Target, an SsgA family sporulation and cell division regulator from Streptomycetaceae: MRQSTLALRITYRVSFSFSLRLNCELSYRTDDPLAVTLLIGRTGLRPVRWVFGRDLLAEGMAARCGDGEVVIWPSRADGDGPAHFCLRIGDARTALFEIPAAPVAAWLDGTYAMVPRGTELEGADWNRLLQLAE

Starting design, a 75-residue minibinder: DEEEELEEQIEEYEMELEELRNKISHFQNRINAVRNQKQTEKNKKRLKEAKEKLSQAKQKKATVLQKMKEVAKKL

Folding the sequences together gives this model.
Amino acid sequence: MRQSTLALRITYRVSFSFSLRLNCELSYRTDDPLAVTLLIGRTGLRPVRWVFGRDLLAEGMAARCGDGEVVIWPSRADGDGPAHFCLRIGDARTALFEIPAAPVAAWLDGTYAMVPRGTELEGADWNRLLQLAE
Amino acid sequence: DEEEELEEQIEEYEMELEELRNKISHFQNRINAVRNQKQTEKNKKRLKEAKEKLSQAKQKKATVLQKMKEVAKKL
């Protein structure tokens, strides 16, 4: 089993004119090769953990893509700032995050070097993968 | 203290919803991966199994969400 992590500072967009900077961590494990985990830190509160598809993240960084309560699309910061993508999570109450694109793209390339796209089930035990999801 | 107990119940439901949301995402990912493979009888069985677990998780999530809403009304 191999693991890759990326620590980031992201922007939680509370309103058009108000945002908060939060720490988060992306992680990928080769024994759960279809998924990435985003752990979002909250001041004074328990961190929140979101699991979603690795391919969903990769596709959403190029063009709007969603899977239930997770929607990802590419965006630029206002003005000439560095490119980022947006992540909207939740159902009735949603949260919007702005995440720098370059470090995530580089990190994802690393995960695809570890387990290439489309090969995730070749080394995996289906019963084990189904149990991990339970 | 009744209010504090209700707030603790809501936090417990929120944690359970987080786990269910992530479980649903895991099953969706497995379904998508199997759909991208040749549809042998083995893979058709795998797909059916994962879809059944996905449906069960979604139903449980709906139930937990309703229970949390009822507790929230008391606050």

The binder's first helix runs along the target's strand at Arg49, Trp50 and Val51. Together with the second helix, it also covers a hydrophobic patch formed by the target's Trp126, Leu129, Leu130 and Ala133. Charged target residues, including Asp32, Glu69 and Glu134, border these surfaces.

All structures and binding effects described here come from prediction rather than measurement. Every edit is to the binder, and each variant is built on and compared with the reference, the best design so far.

## Variant 1

Q: What does Glu18Asn/Asn29Ser do to the starting design?

A: The modelled interaction gets much stronger. In the first helix, Asn18 gives up glutamate's salt bridge to the target's Arg46 but keeps a hydrogen bond to the target's Arg49 backbone. Ser29 only grazes the target's Leu34, where asparagine packed. Meanwhile, the binder's Ser25 trades a hydrogen bond to the target's Val51 backbone for one to Asp67, and its His26 bonds to the target's Asp32. Smaller side chains may let the helix settle better, though neither edit can be credited alone. This variant becomes the reference.

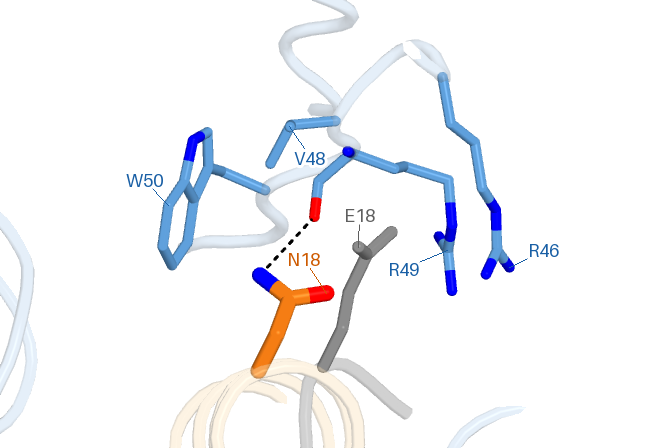
Glu18Asn beside the target's Arg46, Arg49 and Trp50, with the old side chain gray, the new one orange and target residues blue. Dashes in these pictures mark polar contacts in a single prediction; the text goes by what most predictions agree on, which may be fewer bonds.

## Variant 2

Q: How does Asn18Asp/Arg30Phe/Ala33Phe fare?

A: The modelled interaction is about unchanged, so the reference stays. Asp18 loses the backbone hydrogen bond, and Phe30 gives up arginine's salt bridge to the target's Asp32 and its bond to the Leu129 backbone. In exchange, Phe30 spreads over the target's hydrophobic patch and Phe33 reaches the target's Gly118 and Glu120. Added packing may offset the lost polar bonds.

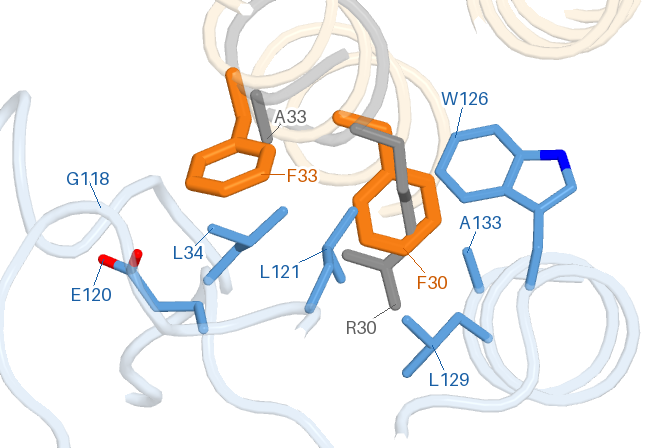
Arg30Phe and Ala33Phe with the target's Leu34, Leu121, Trp126 and Leu129.

## Variant 3

Q: What follows from Arg21Glu/Lys23Leu?

A: The pair is predicted to destabilize the complex. The binder's Arg21 formed a salt bridge with the target's Asp91, whereas Glu21 loses it and brings negative charge close to the target's Glu69. Leu23 adds packing against the target's Ala133. Charge repulsion is the likelier cause.

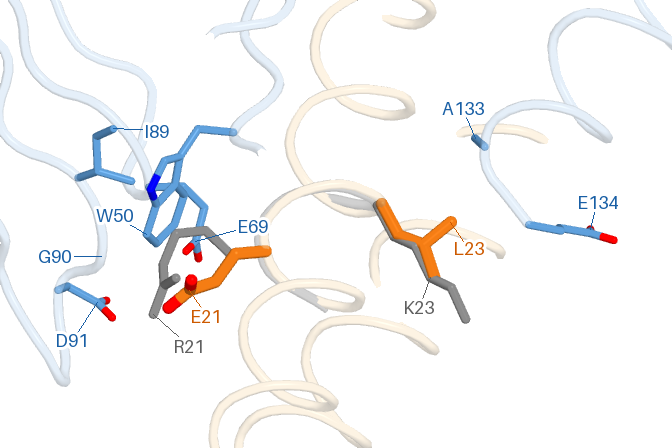
Arg21Glu and Lys23Leu with the target's Trp50, Glu69, Asp91, Ala133 and Glu134.

## Variant 4

Q: How does the calculation treat Glu14Tyr/Glu49Val/Lys61Tyr?

A: It strongly disfavors them, and gives no reliable bound arrangement from which to read new contacts. In the reference's second helix, Lys61 pairs with the target's Glu69 and Asp91, and Glu49 hydrogen-bonds to the target's Trp126. Tyrosine cannot supply that charge, nor valine that bond, which may explain the result. The binder's Glu14 had only a marginal contact to lose.

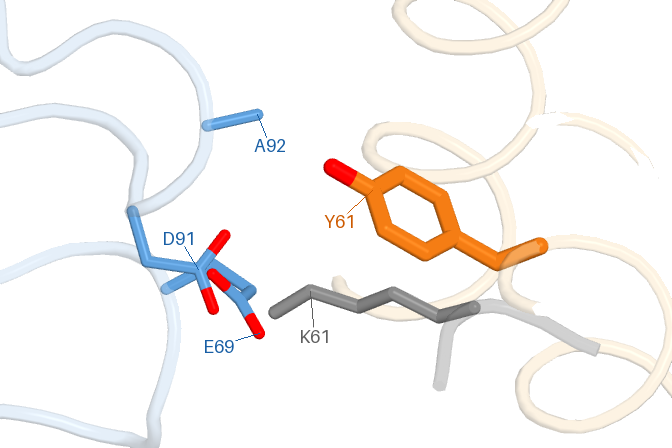
Lys61Tyr with the target's Glu69, Asp91 and Ala92.

## Variant 5

Q: What happens with Gln28Arg/Val34Ala/Ala50Ile?

A: The modelled interaction gets much weaker. Arg28 adds a salt bridge to the target's Asp67, but Ala34 largely withdraws from the target's Trp126, and Ile50 sets a bulkier group against that ring. The binder's Phe27 also loses the target's Leu130. Disturbed packing on the patch probably outweighs the new charge pair.

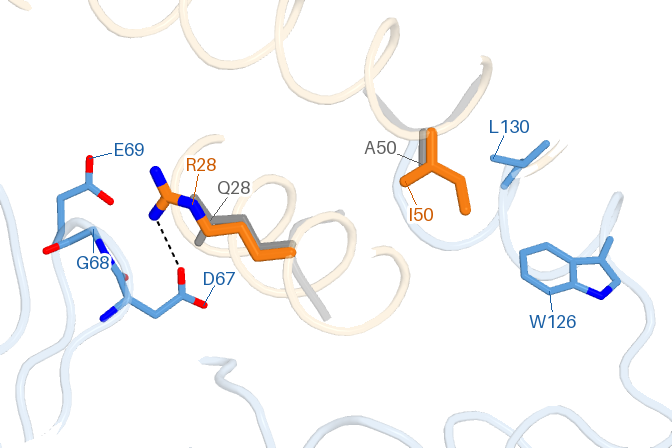
Gln28Arg and Ala50Ile with the target's Asp67, Trp126 and Leu130.

## Variant 6

Q: What is the effect of Ile24Met/Arg46Tyr?

A: These edits are predicted to destabilize the complex greatly. Met24 lies against the target's Glu69 as isoleucine did. In the second helix, Tyr46 keeps the target's Trp126 and adds Leu130, but the binder's Glu49 and Ala50 both lose their contacts with that tryptophan. The new ring may displace its neighbours.

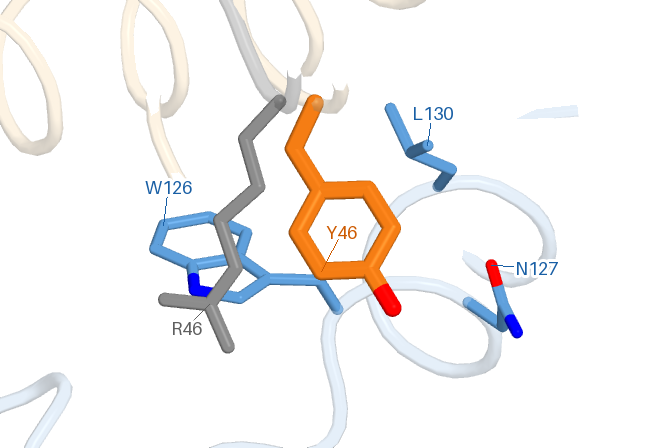
Arg46Tyr with the target's Trp126, Asn127 and Leu130.

## Variant 7

Q: Does Met15Trp/His26Trp change the picture?

A: The calculation is essentially indifferent, and the reference stays. Trp15 packs against the target's Arg46, which methionine hardly reached. Trp26 keeps histidine's hydrogen bond to the target's Asp32, while its packing moves from Val51 and Ala133 to Asp32, Leu129 and Leu130. Position 26 seems to have room for a larger ring that can still donate a hydrogen bond.

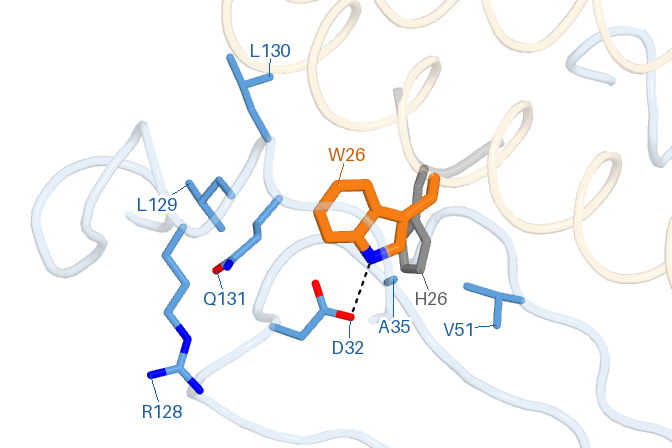
His26Trp with the target's Asp32, Val51, Leu129 and Leu130.

## Variant 8

Q: Where does Arg30Asn/Ala50Leu lead?

A: It leads to a much weaker modelled interaction. The binder's Arg30 linked the target's Asp32, Trp126 and Leu129 backbone, while the short Asn30 reaches only the target's Leu34. Unlike phenylalanine, it offers little packing in return. Leu50 still meets the target's Trp126, but its bulk may add to the cost.

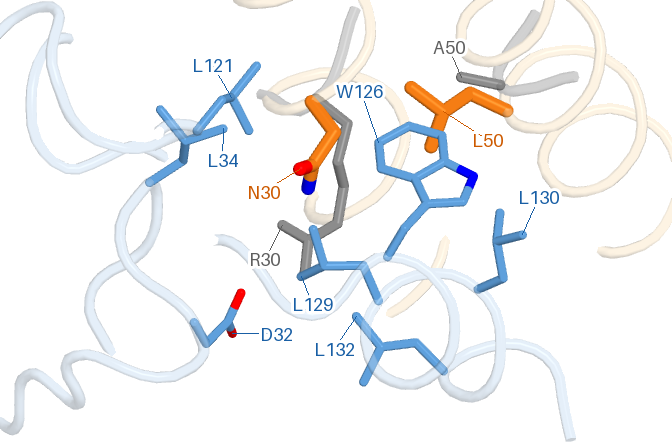
Arg30Asn and Ala50Leu with the target's Asp32, Leu34, Trp126 and Leu129.

## Variant 9

Q: How does Asn22Gly/Ile24Ser/Phe27Tyr compare?

A: It is heavily disfavored by the calculation, and its position on the target is uncertain. The reference's Asn22 hydrogen-bonds to the backbone of the target's Arg49 and Val51. Glycine has no side chain for this and tends to loosen helices. Ser24 shrinks the group that met the target's Glu69, and Tyr27 adds a hydroxyl to the ring that met the target's Leu130 and Ala133. Any of these could contribute.

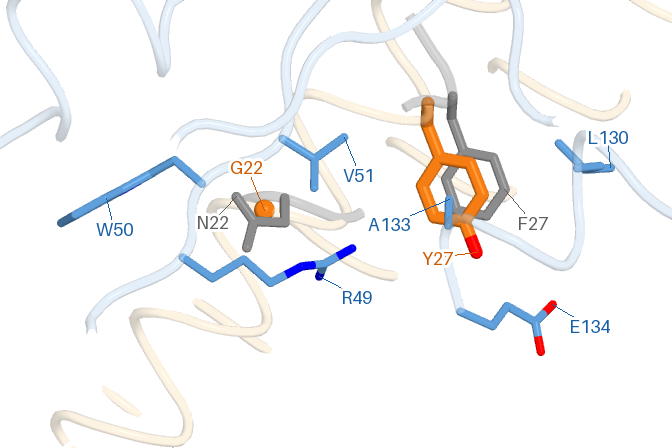
Phe27Tyr and Asn22Gly with the target's Arg49, Val51, Leu130 and Ala133.

## Variant 10

Q: What comes of Arg21Phe/Gln28Asn/Arg46Lys?

A: The modelled interaction weakens. Phe21 packs against the target's Trp50, Glu69, Val70 and Ile89 but cannot form the salt bridge to Asp91. Asn28 scarcely reaches the target's Asp67, where glutamine bonded to the backbone, and Lys46 stays on the target's Trp126. As in variant 3, losing the positive charge at position 21 is a plausible cost.

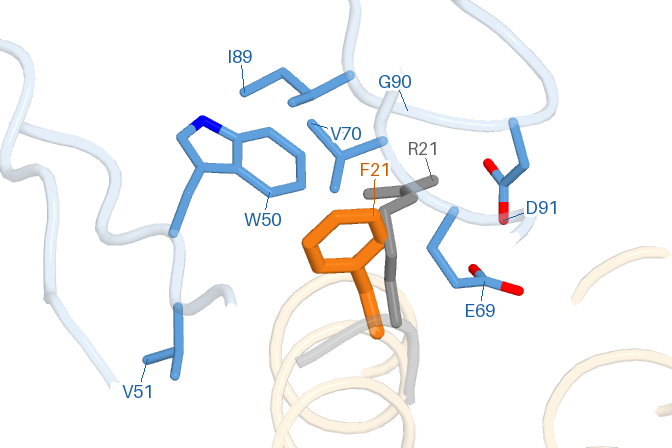
Arg21Phe with the target's Trp50, Glu69, Val70, Ile89 and Asp91.

## Variant 11

Q: What does Gln28Asn/Asn36Lys/Gln37Leu do?

A: The trio is predicted to stabilize the complex. Near the end of the first helix, Asn36 had no lasting contact, whereas Lys36 forms salt bridges with the target's Asp55 and Glu59. Leu37, in the following loop, offers the target's Leu121 a hydrophobic partner. This time Asn28 keeps the bond to the target's Asp67 backbone. The new charge pairs are an appealing explanation, although no variant isolates them. All three edits join those of variant 1 in the new reference.

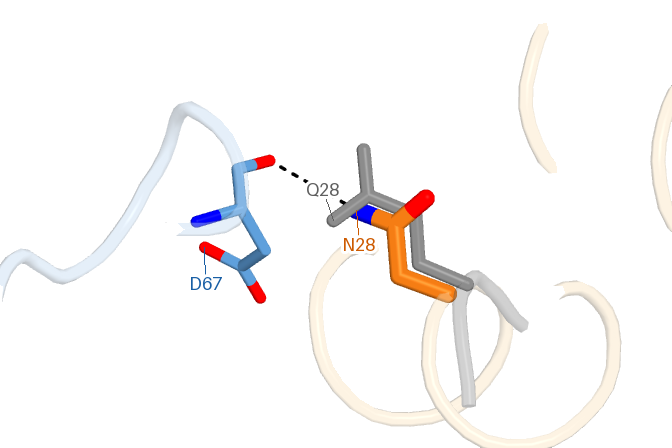
Gln28Asn beside the target's Asp67.

## Variant 12

Q: How is Glu19Asp/Arg46Phe received?

A: The calculation disfavors it. Neither acid at position 19 holds a steady contact. Phe46 extends from the target's Trp126 to Leu129 and Leu130, but the binder's Ser25 loses the target's Phe52 and Asp67, bonding to the Val51 backbone instead. Extra packing by the second helix may come at the expense of the first helix's fit.

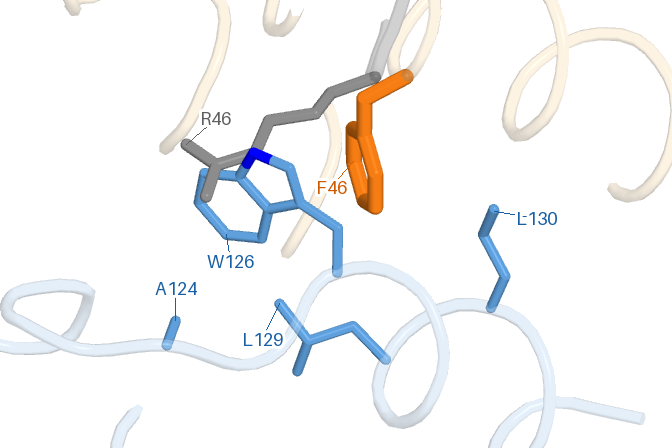
Arg46Phe with the target's Trp126, Leu129 and Leu130.

## Variant 13

Q: What results from Lys23Arg/Asn43Val?

A: A large destabilization of the complex is predicted. Arg23 rests against the target's Glu134 as lysine did, and Val43 adds a second-helix contact with the target's Trp126. The binder's Ser25 and Asn28 lose contacts with the target's Asp67, but these shifts do not readily explain so large an effect.

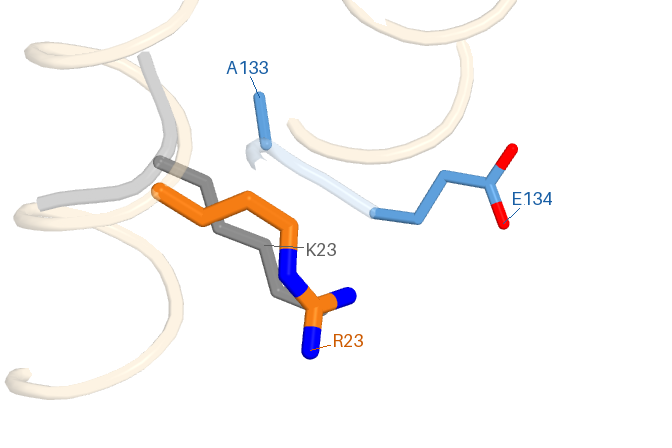
Lys23Arg with the target's Ala133 and Glu134.

## Variant 14

Q: What difference does Glu11Gln/Val34Leu make?

A: The modelled interaction gets weaker. Position 11 has no steady contact before or after. The binder's new Leu34 touches the target's Leu121 as well as Trp126, while its Ser25 loses the target's Phe52 and Asp67. With variant 5, this suggests that valine is about the size that fits here.

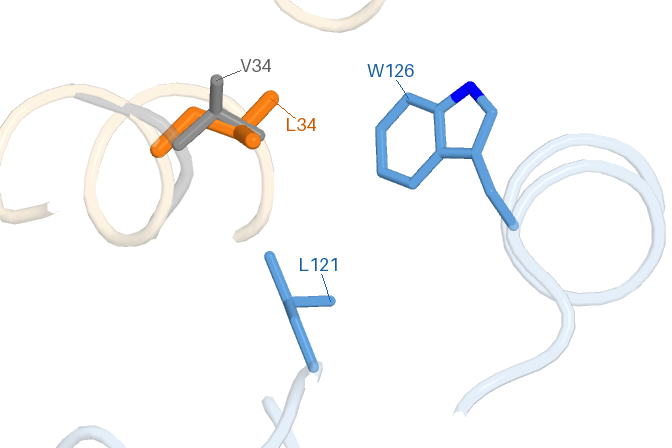
Val34Leu with the target's Leu121 and Trp126.

## Variant 15

Q: How does Asn22Ala/Arg46Phe turn out?

A: It is strongly disfavored by the calculation. Ala22 loses the hydrogen bonds to the backbone of the target's Arg49 and Val51, and the binder's Asn18 lets go of that strand too. Phe46 again lies on the target's Trp126 and Leu130. The loss exceeds that of variant 12, which also carries Phe46, pointing to the missing asparagine.

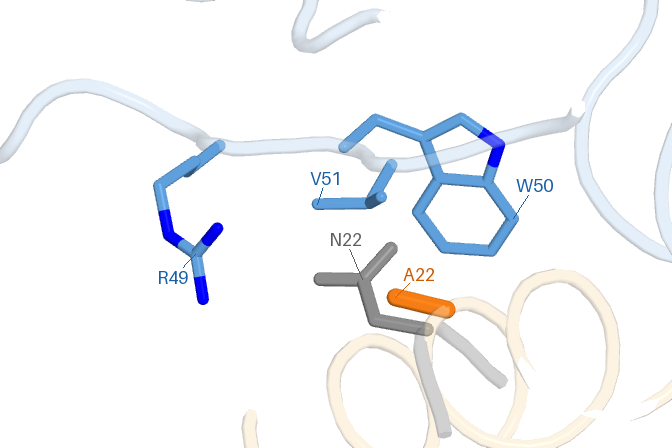
Asn22Ala with the target's Arg49, Trp50 and Val51.

## Variant 16

Q: And what of Asn22Ala/Arg30Leu/Arg46Phe?

A: Again the modelled interaction is much weaker than the reference's. Ala22 packs on the target's Trp50 and Val51 without hydrogen bonds, and Phe46 sits as before. Of arginine's partners on the target, Leu30 retains only packing with Leu129. The other two edits already do poorly together, so leucine's own cost is unclear.

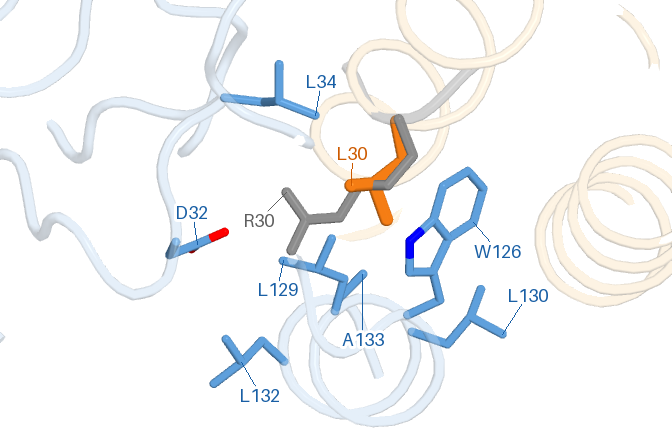
Arg30Leu with the target's Asp32, Leu34, Trp126 and Leu129.

## Variant 17

Q: What does the calculation make of Asn22Ala/Ser25Gly/Ala50Leu?

A: It predicts a greatly destabilized complex. Ala22 again lacks the bonds to the target's strand, and Gly25 gives up serine's packing on the target's Phe52 and hydrogen bond to Asp67. Leu50 stays against the target's Trp126. Removing two polar side chains from the middle of the first helix probably loosens its hold.

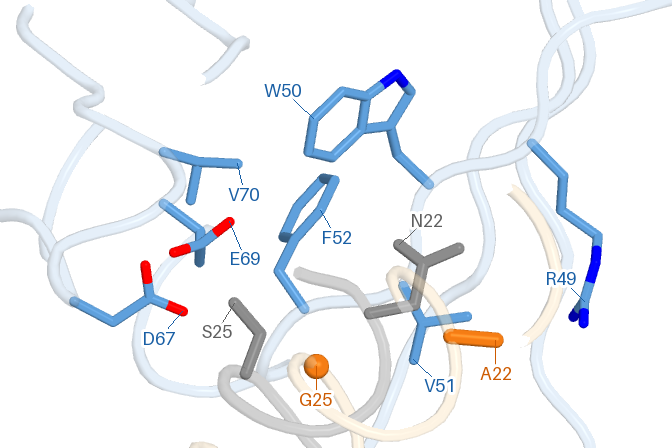
Asn22Ala and Ser25Gly with the target's Arg49, Val51, Phe52 and Asp67.

## Variant 18

Q: How does the complex respond to Glu14Asp/Ala33Glu/Glu49Leu?

A: The modelled interaction weakens sharply. The shorter Asp14 loses the salt bridge that glutamate makes in this reference with the target's Arg93. Glu33 puts negative charge near the target's Asp55 and Glu120, and the binder's Lys36 loses its pairing with the target's Glu59. Leu49 swaps the hydrogen bond to the target's Trp126 for packing on Leu130. Repulsion and lost polar bonds likely add up.

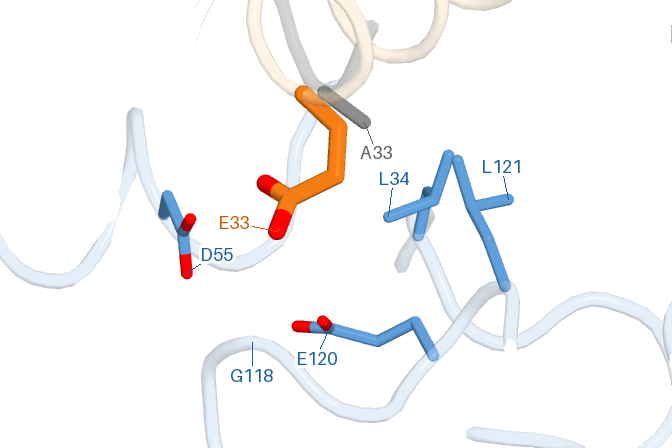
Ala33Glu with the target's Leu34, Asp55, Glu120 and Leu121.

## Variant 19

Q: What is the outcome of Arg46Phe/Glu49Lys?

A: The pair is disfavored by the calculation. Phe46 again spreads across the target's hydrophobic patch, while Lys49 packs on the target's Leu130 and loses glutamate's hydrogen bond to Trp126. The result resembles variant 12, so the shared phenylalanine may account for much of it.

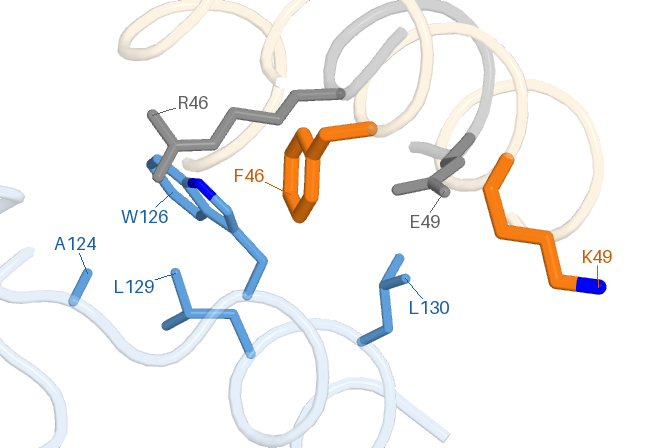
Arg46Phe and Glu49Lys with the target's Trp126, Leu129 and Leu130.

## The final design

The best design overall is variant 11, carrying Glu18Asn/Gln28Asn/Asn29Ser/Asn36Lys/Gln37Leu. Its modelled interaction is much stronger than the starting design's, and its interface is predicted with confidence.

Final sequence: DEEEELEEQIEEYEMELNELRNKISHFNSRINAVRKLKQTEKNKKRLKEAKEKLSQAKQKKATVLQKMKEVAKKL

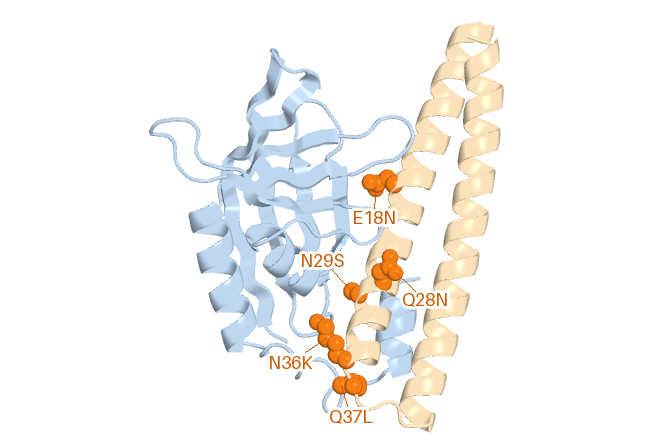
The whole final complex, with the target pale blue, the binder pale orange and side chains that differ from the start as orange spheres.

## What this target wants

Because the edits come in groups, preferences at single positions are inferences. Along the target's strand, the predictions favor compact hydrogen-bonding side chains: the binder's Asn22 above all, supported by Asn18, with Ser25 and Asn28 reaching the target's Asp67.

They favor positive charge facing the target's acids, with binder Arg21 near Glu69, Arg30 at Asp32, Lys36 at Asp55 and Glu59, and Lys61 at Glu69 and Asp91. Aromatic rings at binder positions 26, 30 and 33 appear tolerated, without a net gain.

On the target's hydrophobic patch, fit seems to matter more than bulk. The predictions favor keeping the binder's Phe27, Val34, Arg46, Glu49 and small Ala50, with Leu37 against the target's Leu121. They argue against acids at binder positions 21 and 33, aromatic rings at 46, larger side chains at 50, and any loss of the asparagine at 22.